# Substitutions in a minibinder against dihydrofolate reductase

The binder covers a surface of helices and loops on dihydrofolate reductase from Eubacteriales, where leucines, prolines and a histidine lie among several positively charged side chains. The binder is a helical protein of 78 residues.

Target sequence: MLSIIVAIAKNNVIGNDNKLIWHISEDLKRFKEITSGKTIVMGRKTFESLPGVLPNRKHIILTRDKNFKVNSECVEIIYDFDELLNKYKNSDDEVFIIGGGEIYKQLLPYSNKLYLTKINKDFDGDTYFPQINYNDFKIDYESDVITDEKSGLEYKFINLSRLS

Starting binder sequence: DEELEKLIREFEKKVEEVEKGEGLDVLKFDFDKFMSNFNISEEEREKFIDFLEDFLLATKNKDAKHLIYLMLMYLKLN

Computed backbone of the complex, before any changes:
Amino acid sequence: MLSIIVAIAKNNVIGNDNKLIWHISEDLKRFKEITSGKTIVMGRKTFESLPGVLPNRKHIILTRDKNFKVNSECVEIIYDFDELLNKYKNSDDEVFIIGGGEIYKQLLPYSNKLYLTKINKDFDGDTYFPQINYNDFKIDYESDVITDEKSGLEYKFINLSRLS
Amino acid sequence: DEELEKLIREFEKKVEEVEKGEGLDVLKFDFDKFMSNFNISEEEREKFIDFLEDFLLATKNKDAKHLIYLMLMYLKLN
Repeated sequence: MLSIIVAIAKNNVIGNDNKLIWHISEDLKRFKEITSGKTIVMGRKTFESLPGVLPNRKHIILTRDKNFKVNSECVEIIYDFDELLNKYKNSDDEVFIIGGGEIYKQLLPYSNKLYLTKINKDFDGDTYFPQINYNDFKIDYESDVITDEKSGLEYKFINLSRLS
Repeated sequence: DEELEKLIREFEKKVEEVEKGEGLDVLKFDFDKFMSNFNISEEEREKFIDFLEDFLLATKNKDAKHLIYLMLMYLKLN
């Protein structure tokens, strides 16, 4: 089954062309705890923005560029959106979509769970998360507001499950 | 402490190279190779992370901030 994990600014920004817009230490810890031992799905730009292949995770890169290659046993490239859906949509394994903006937009309608970090500040950016119809989801978990000690950013964690 | 101080100095040099535009490509930086030069304890690793979080906030150059952030991601996700 497909799940999304994403941090979203108050104004719905999720990125700025591979440049840093925020750092929240507990968000990285949450990302590690949720995705370790799992399969992660991303676009090419997101893969190229990582500090290398992440340990203990199978990486699936969704791209239409058939010339794109990665030499790693932990990386699989899928060139066809329907192939990805057929393989993972009804799988017993939870597969995590980690970006970027186009990949989130394409896969949100097929995602059963959303693991959100909601940041209570507006940021300038060029990439936005698609509109969520919250009537389609129930809240499984919602944290209190948390303040990041170093930056002072306020945020919360929200986990959603799609209603049938 | 001596390994941690060496690690900090060597990483600061890489950040400075980025700030000066001296040919270091942030997206091609090999974090595994860089870190393999140091043998730090878990306590020293946590101290380095704390240093990097302060360094990130103090740094203005966008490419330098990006390198520091990628090091934090590398350390926290490994």

At the start, the binder's fourth helix runs across target Leu20, His23, Leu28 and Pro51, while its third helix reaches target His23, Ser25 and Lys150. All structures and effects on binding described here come from computation, not from measurement. Each trial modifies the reference, meaning the best design so far, and is compared with it.

## Trial 1: Glu44Gln

Glu44Gln comes out about level with the reference in the prediction and is not kept. Neither the acid nor the amide at this third-helix position makes lasting contact with the target, which probably explains why removing the charge matters so little.

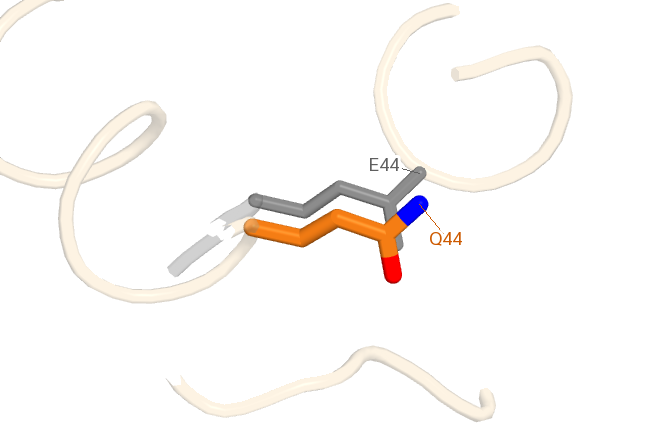
Glu44Gln, with the old side chain in gray and the new in orange; target residues, blue in close-ups, are too distant to appear here. Here and below, any dashes link polar atoms that lie close in one sampled model; a bond that most other predictions lack is treated as absent in the text.

## Trial 2: Leu56Arg

With Leu56Arg, the design comes out behind in the prediction, so leucine stays. From the third helix, Leu56 rests against target Leu20 and His23, whereas arginine touches only His23. Binder Glu53 also loses its hydrogen bond to target Ser25, although binder His66 gains contact with target Lys19. A charged group may be poorly suited to this partly nonpolar patch.

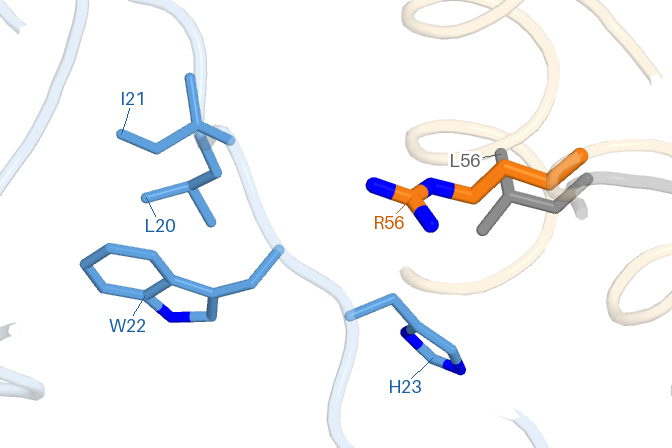
Leu56Arg beside target Leu20, Ile21, Trp22 and His23.

## Trial 3: Leu56Tyr

The prediction puts Leu56Tyr roughly even with the reference, which stands. Tyrosine retains target His23 but gives up Leu20. Elsewhere, binder His66 meets target Lys19, and binder Leu77 parts from target Leu28. Since tyrosine and arginine both lose Leu20, that loss alone seems insufficient to explain arginine's result, and its charge or the broken hydrogen bond is a likelier cause.

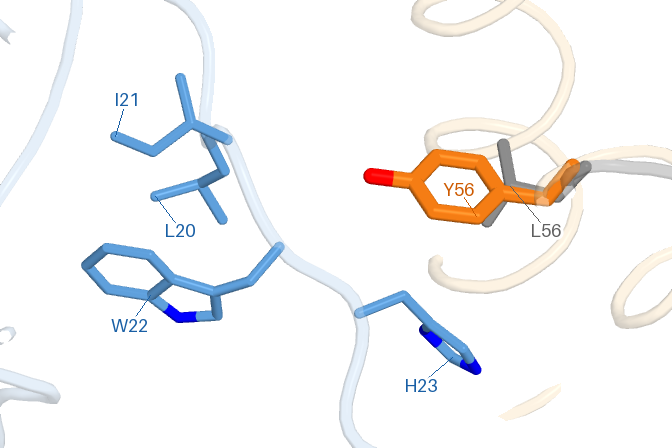
Leu56Tyr with the target stretch from Leu20 to His23.

## Trial 4: Lys6Arg + Asp50Ser

Lys6Arg + Asp50Ser leaves the prediction essentially unchanged, and neither substitution is retained. Binder position 6, in the first helix, has no stable contact with either side chain. In the third helix, the salt bridge from Asp50 to target Lys150 becomes a hydrogen bond from serine, while binder Tyr69 loses contact with target His23. A neutral polar partner may be enough for Lys150, perhaps because binder Asp54 also pairs with it.

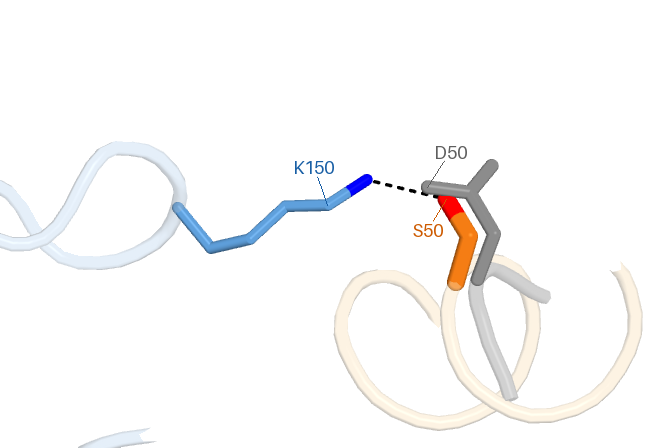
Asp50Ser next to target Lys150.

## Trial 5: Tyr74Ile

Tyr74Ile finishes about level in the prediction and is set aside. Both side chains lie against target Pro51 from the fourth helix, and binder Glu53 adds packing against target His23. The proline appears to accept a branched aliphatic neighbor as readily as an aromatic ring.

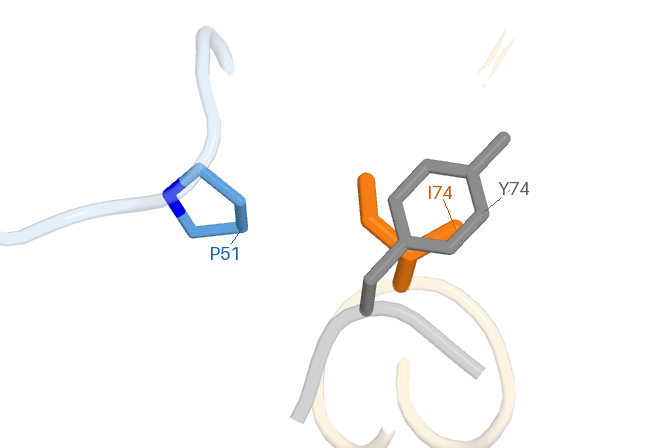
Tyr74Ile beside target Pro51.

## Trial 6: Leu72Ile

Leu72Ile comes out ahead in the prediction and becomes the reference. This fourth-helix residue touches target His23 both before and after. Binder Glu53, already hydrogen-bonded to that histidine, now packs against it too. Branching closer to the backbone may improve the local fit, but the same added contact brings no benefit with Tyr74Ile, so the contacts do not fully explain the gain.

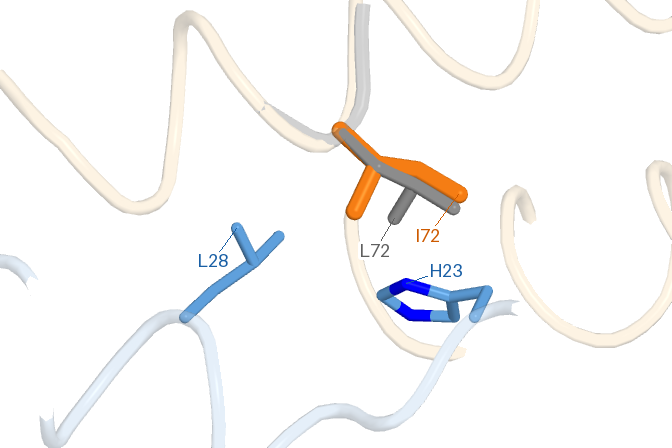
Leu72Ile with target His23 and Leu28.

## Trial 7: Asp50Leu + Leu77Glu

The pair Asp50Leu + Leu77Glu comes out far behind in the prediction and is discarded. The variant cannot be placed reliably on the target, so only the old contacts offer clues. Binder Asp50 forms a salt bridge with target Lys150, which leucine cannot do. Binder Leu77, at the end of the fourth helix, nestles among target Leu28, Phe31, Lys32 and Leu54 and makes a backbone hydrogen bond to target Arg57. Burying a carboxylate in that largely hydrophobic pocket is plausibly costly, though the two substitutions' effects cannot be separated.

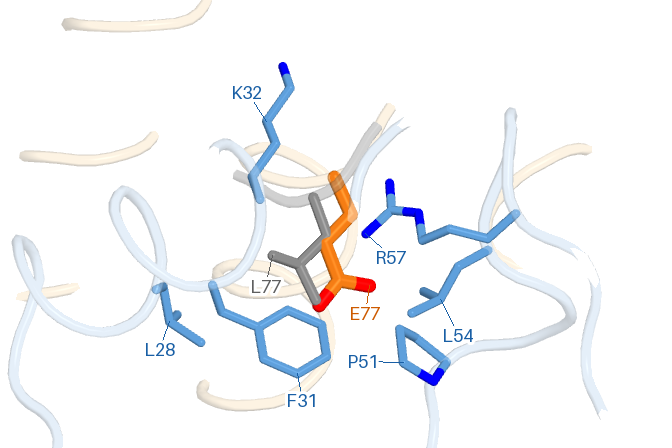
Leu77Glu superimposed on the earlier design's pose, with target Leu28, Phe31, Lys32, Pro51, Leu54 and Arg57.

## Trial 8: Leu67Phe + Leu70Lys

Together, Leu67Phe + Leu70Lys put the design ahead in the prediction, and both are carried forward. Both lie in the fourth helix, where position 67 makes no persistent target contact in either form. Leu70 touches only target Pro51, whereas lysine extends along target Ser49, Leu50 and Pro51 and hydrogen-bonds to the backbone of target Glu48. Binder Leu27, His66 and Met73 gain contacts with target Glu48, Ser49 and Leu28, respectively. Lysine's hydrocarbon stem and polar tip seem suited to this edge, but an indirect contribution from Phe67 remains possible.

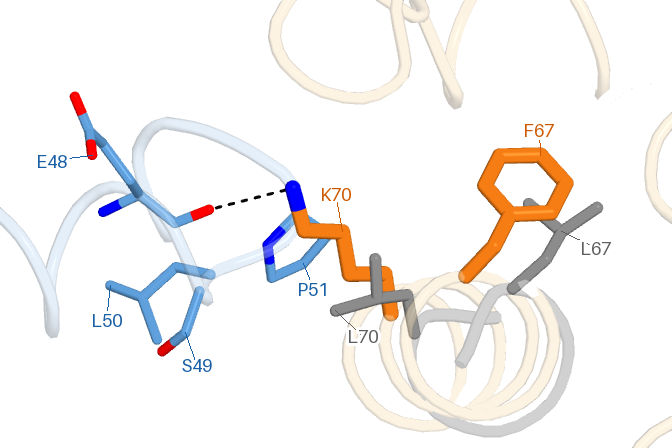
Leu67Phe + Leu70Lys with target Glu48, Ser49, Leu50 and Pro51.

## Trial 9: Lys62Glu + Lys76Arg

In the prediction, Lys62Glu + Lys76Arg comes out ahead, giving a new reference. Binder Lys62 holds a positive charge close to target Lys19, and glutamate keeps the contact without that repulsion. Further along the fourth helix, Arg76 preserves the lysine's hydrogen bond to target Ser25 and its packing against target Leu28. It also reaches target Lys29, at the price of bringing like charges together. Binder His66 shifts from target Ser49 to Lys19. Charge relief, added packing or both could account for the gain.

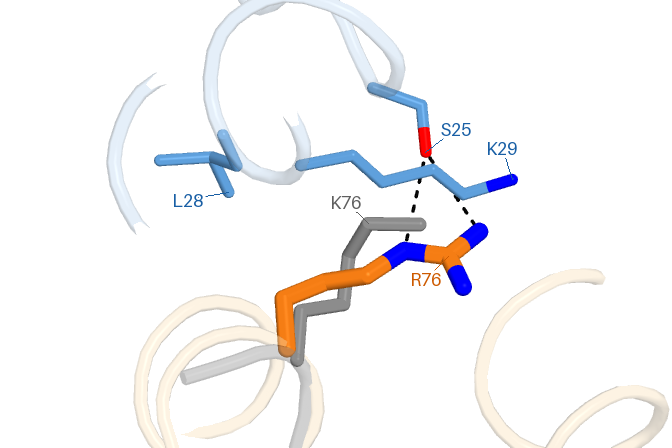
Lys76Arg with target Ser25, Leu28 and Lys29.

## Trial 10: Phe31Ile + Glu53Pro

Phe31Ile + Glu53Pro falls far behind in the prediction, leaving the reference unchanged. Binder position 31, in the second helix, still touches target Pro51. Proline at 53 stays against target His23 and Lys150 but lacks glutamate's hydrogen bonds to target His23 and Ser25. Binder Ile72 and Arg76 lose contact with target His23 and Lys29, respectively, although binder Asp50 gains a backbone hydrogen bond to target Lys150. Proline, which may also distort the third helix, is the likelier cause, but it is not tested alone.

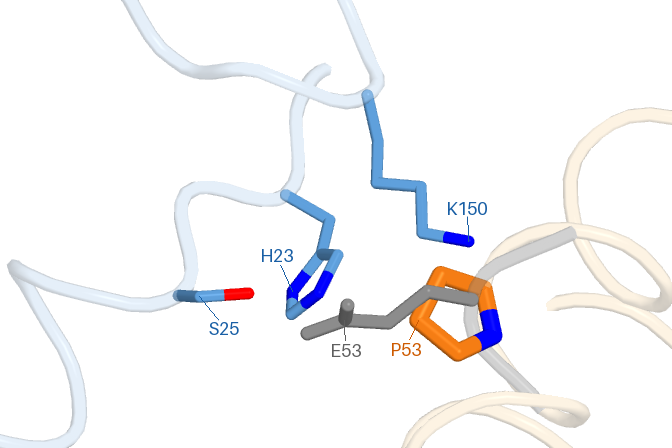
Glu53Pro with target His23, Ser25 and Lys150.

## Trial 11: Ile72Val + Arg76Met

Ile72Val + Arg76Met roughly ties with the reference in the prediction and is not adopted. The shorter valine only grazes target His23 and Leu28. Methionine lies along target Ser25, Leu28 and Lys29, giving up the hydrogen bond to Ser25 but also the repulsion from Lys29. Binder Asp50 adds a backbone hydrogen bond to target Lys150, and binder Lys70 picks up contact with target Pro51. Gains and losses may cancel.

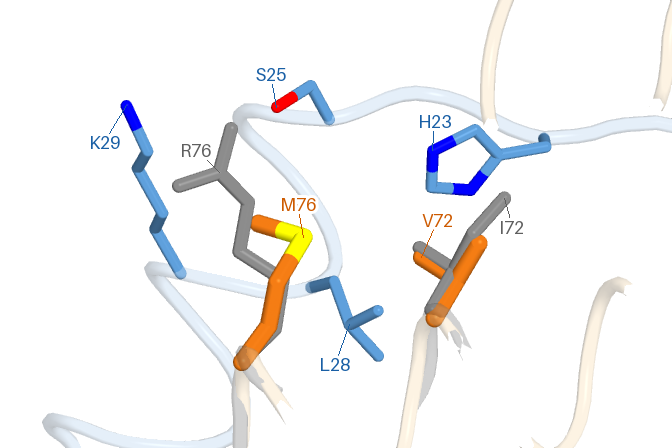
Ile72Val + Arg76Met beside target His23, Ser25, Leu28 and Lys29.

## Trial 12: Lys70Trp + Met73Gly

The prediction places Lys70Trp + Met73Gly far behind, and both are dropped. Tryptophan hydrogen-bonds to the target backbone at Ser49 instead of Glu48 and leans on target Pro51. Binder Met73 spans target Leu28, Leu50 and Pro51, whereas glycine scarcely reaches the proline. Binder Glu62 also loses target Lys19. Glycine probably leaves a hydrophobic gap and loosens the fourth helix, although the bulky tryptophan may share responsibility.

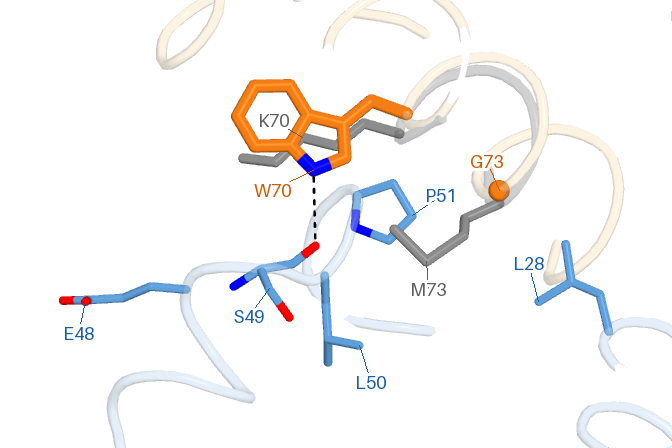
Lys70Trp + Met73Gly with target Leu28 and the stretch from Glu48 to Pro51.

## Trial 13: Glu53Asp + Leu56Arg

Glu53Asp + Leu56Arg comes out behind in the prediction and is not kept. Aspartate, one methylene shorter than glutamate, retains the hydrogen bond to target His23 but loses packing there and the bond to target Ser25. Arg56 here keeps target Leu20 and loses His23, while binder Leu57 separates from target Lys150. Because Leu56Arg is already unfavorable alone, the cost of the shorter acid is uncertain.

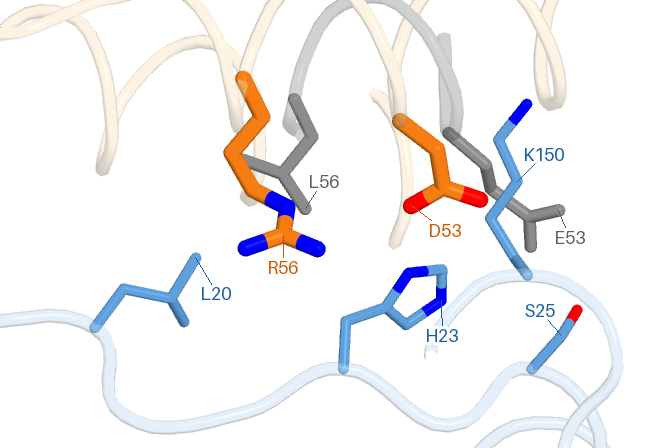
Glu53Asp + Leu56Arg with target Leu20, His23, Ser25 and Lys150.

## Trial 14: Phe31Tyr + Glu53Lys

With Phe31Tyr + Glu53Lys, the design ends up behind in the prediction, and the reference holds. Tyrosine preserves the contact with target Pro51. Lysine at 53 loses the hydrogen bonds to target His23 and Ser25 and touches only target Lys150, itself positive. Binder Ile72 also leaves target His23. The lost polar bonds are a plausible explanation, though an effect of tyrosine cannot be excluded.

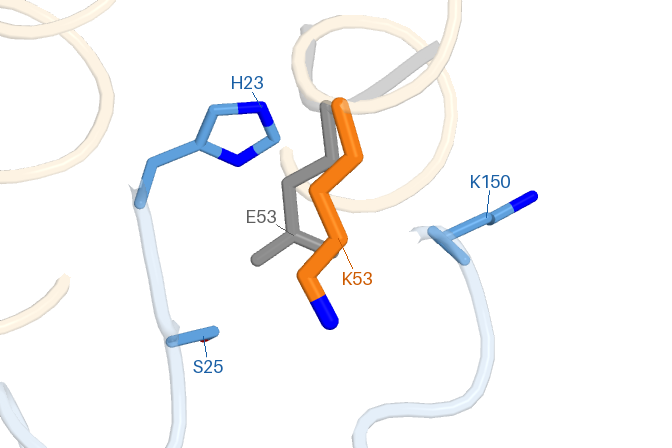
Glu53Lys beside target His23, Ser25 and Lys150.

## Trial 15: Leu56Ser + Arg76Gln

Leu56Ser + Arg76Gln lands behind the reference in the prediction and is not carried forward. The small serine abandons leucine's contacts with target Leu20 and His23. Glutamine maintains the hydrogen bond to target Ser25 and contact with target Leu28, but no longer reaches Lys29. Target Lys19 trades its contact with binder Glu62 for a salt bridge with binder Asp63. Reduced packing, especially at binder position 56, may outweigh that new pairing.

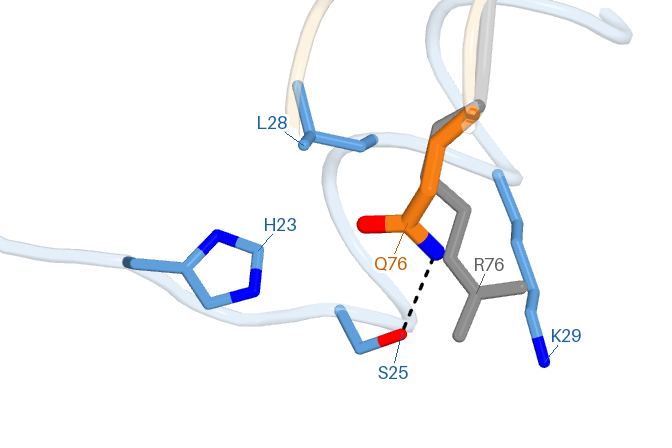
Arg76Gln with target His23, Ser25, Leu28 and Lys29.

## Leu72Ile + Leu67Phe + Leu70Lys + Lys62Glu + Lys76Arg

The best design overall is the one from trial 9, carrying these five fourth-helix substitutions. It comes out far ahead of the starting binder in the prediction, and its interface is modelled with confidence.

Final binder sequence: DEELEKLIREFEKKVEEVEKGEGLDVLKFDFDKFMSNFNISEEEREKFIDFLEDFLLATKNEDAKHFIYKMIMYLRLN

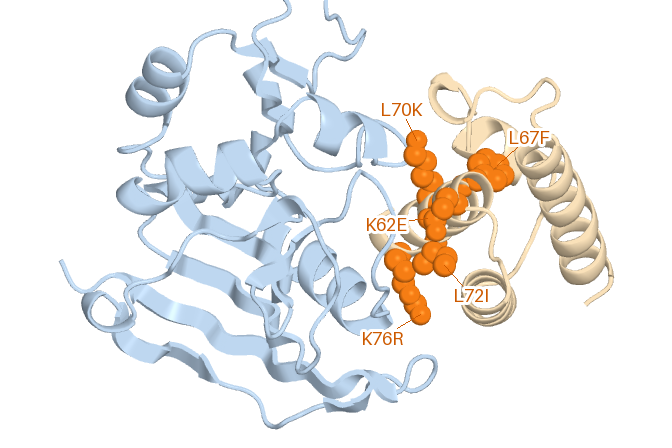
The final complex, with the target in pale blue, the binder in pale orange and the side chains that differ from the start as orange spheres.

## What this target wants from a binder

The predictions favor a hydrophobic center, with binder Met73 across target Leu28, Leu50 and Pro51, and binder Leu77 in the adjoining pocket. Around target His23, they favor a binder with a large uncharged residue at 56, isoleucine over leucine at 72, and glutamate at 53, which also reaches target Ser25.

At the rim, the favored binder has Lys70 bonding to the target backbone, Glu62 facing target Lys19, and a long side chain at 76. Binder positions 44 and 74 tolerate the replacements tried, and 50 accepts serine.

The predictions disfavor arginine at binder position 56. On the evidence of paired substitutions only, they also argue against an acid at 77, glycine at 73, serine at 56, and proline or lysine at 53.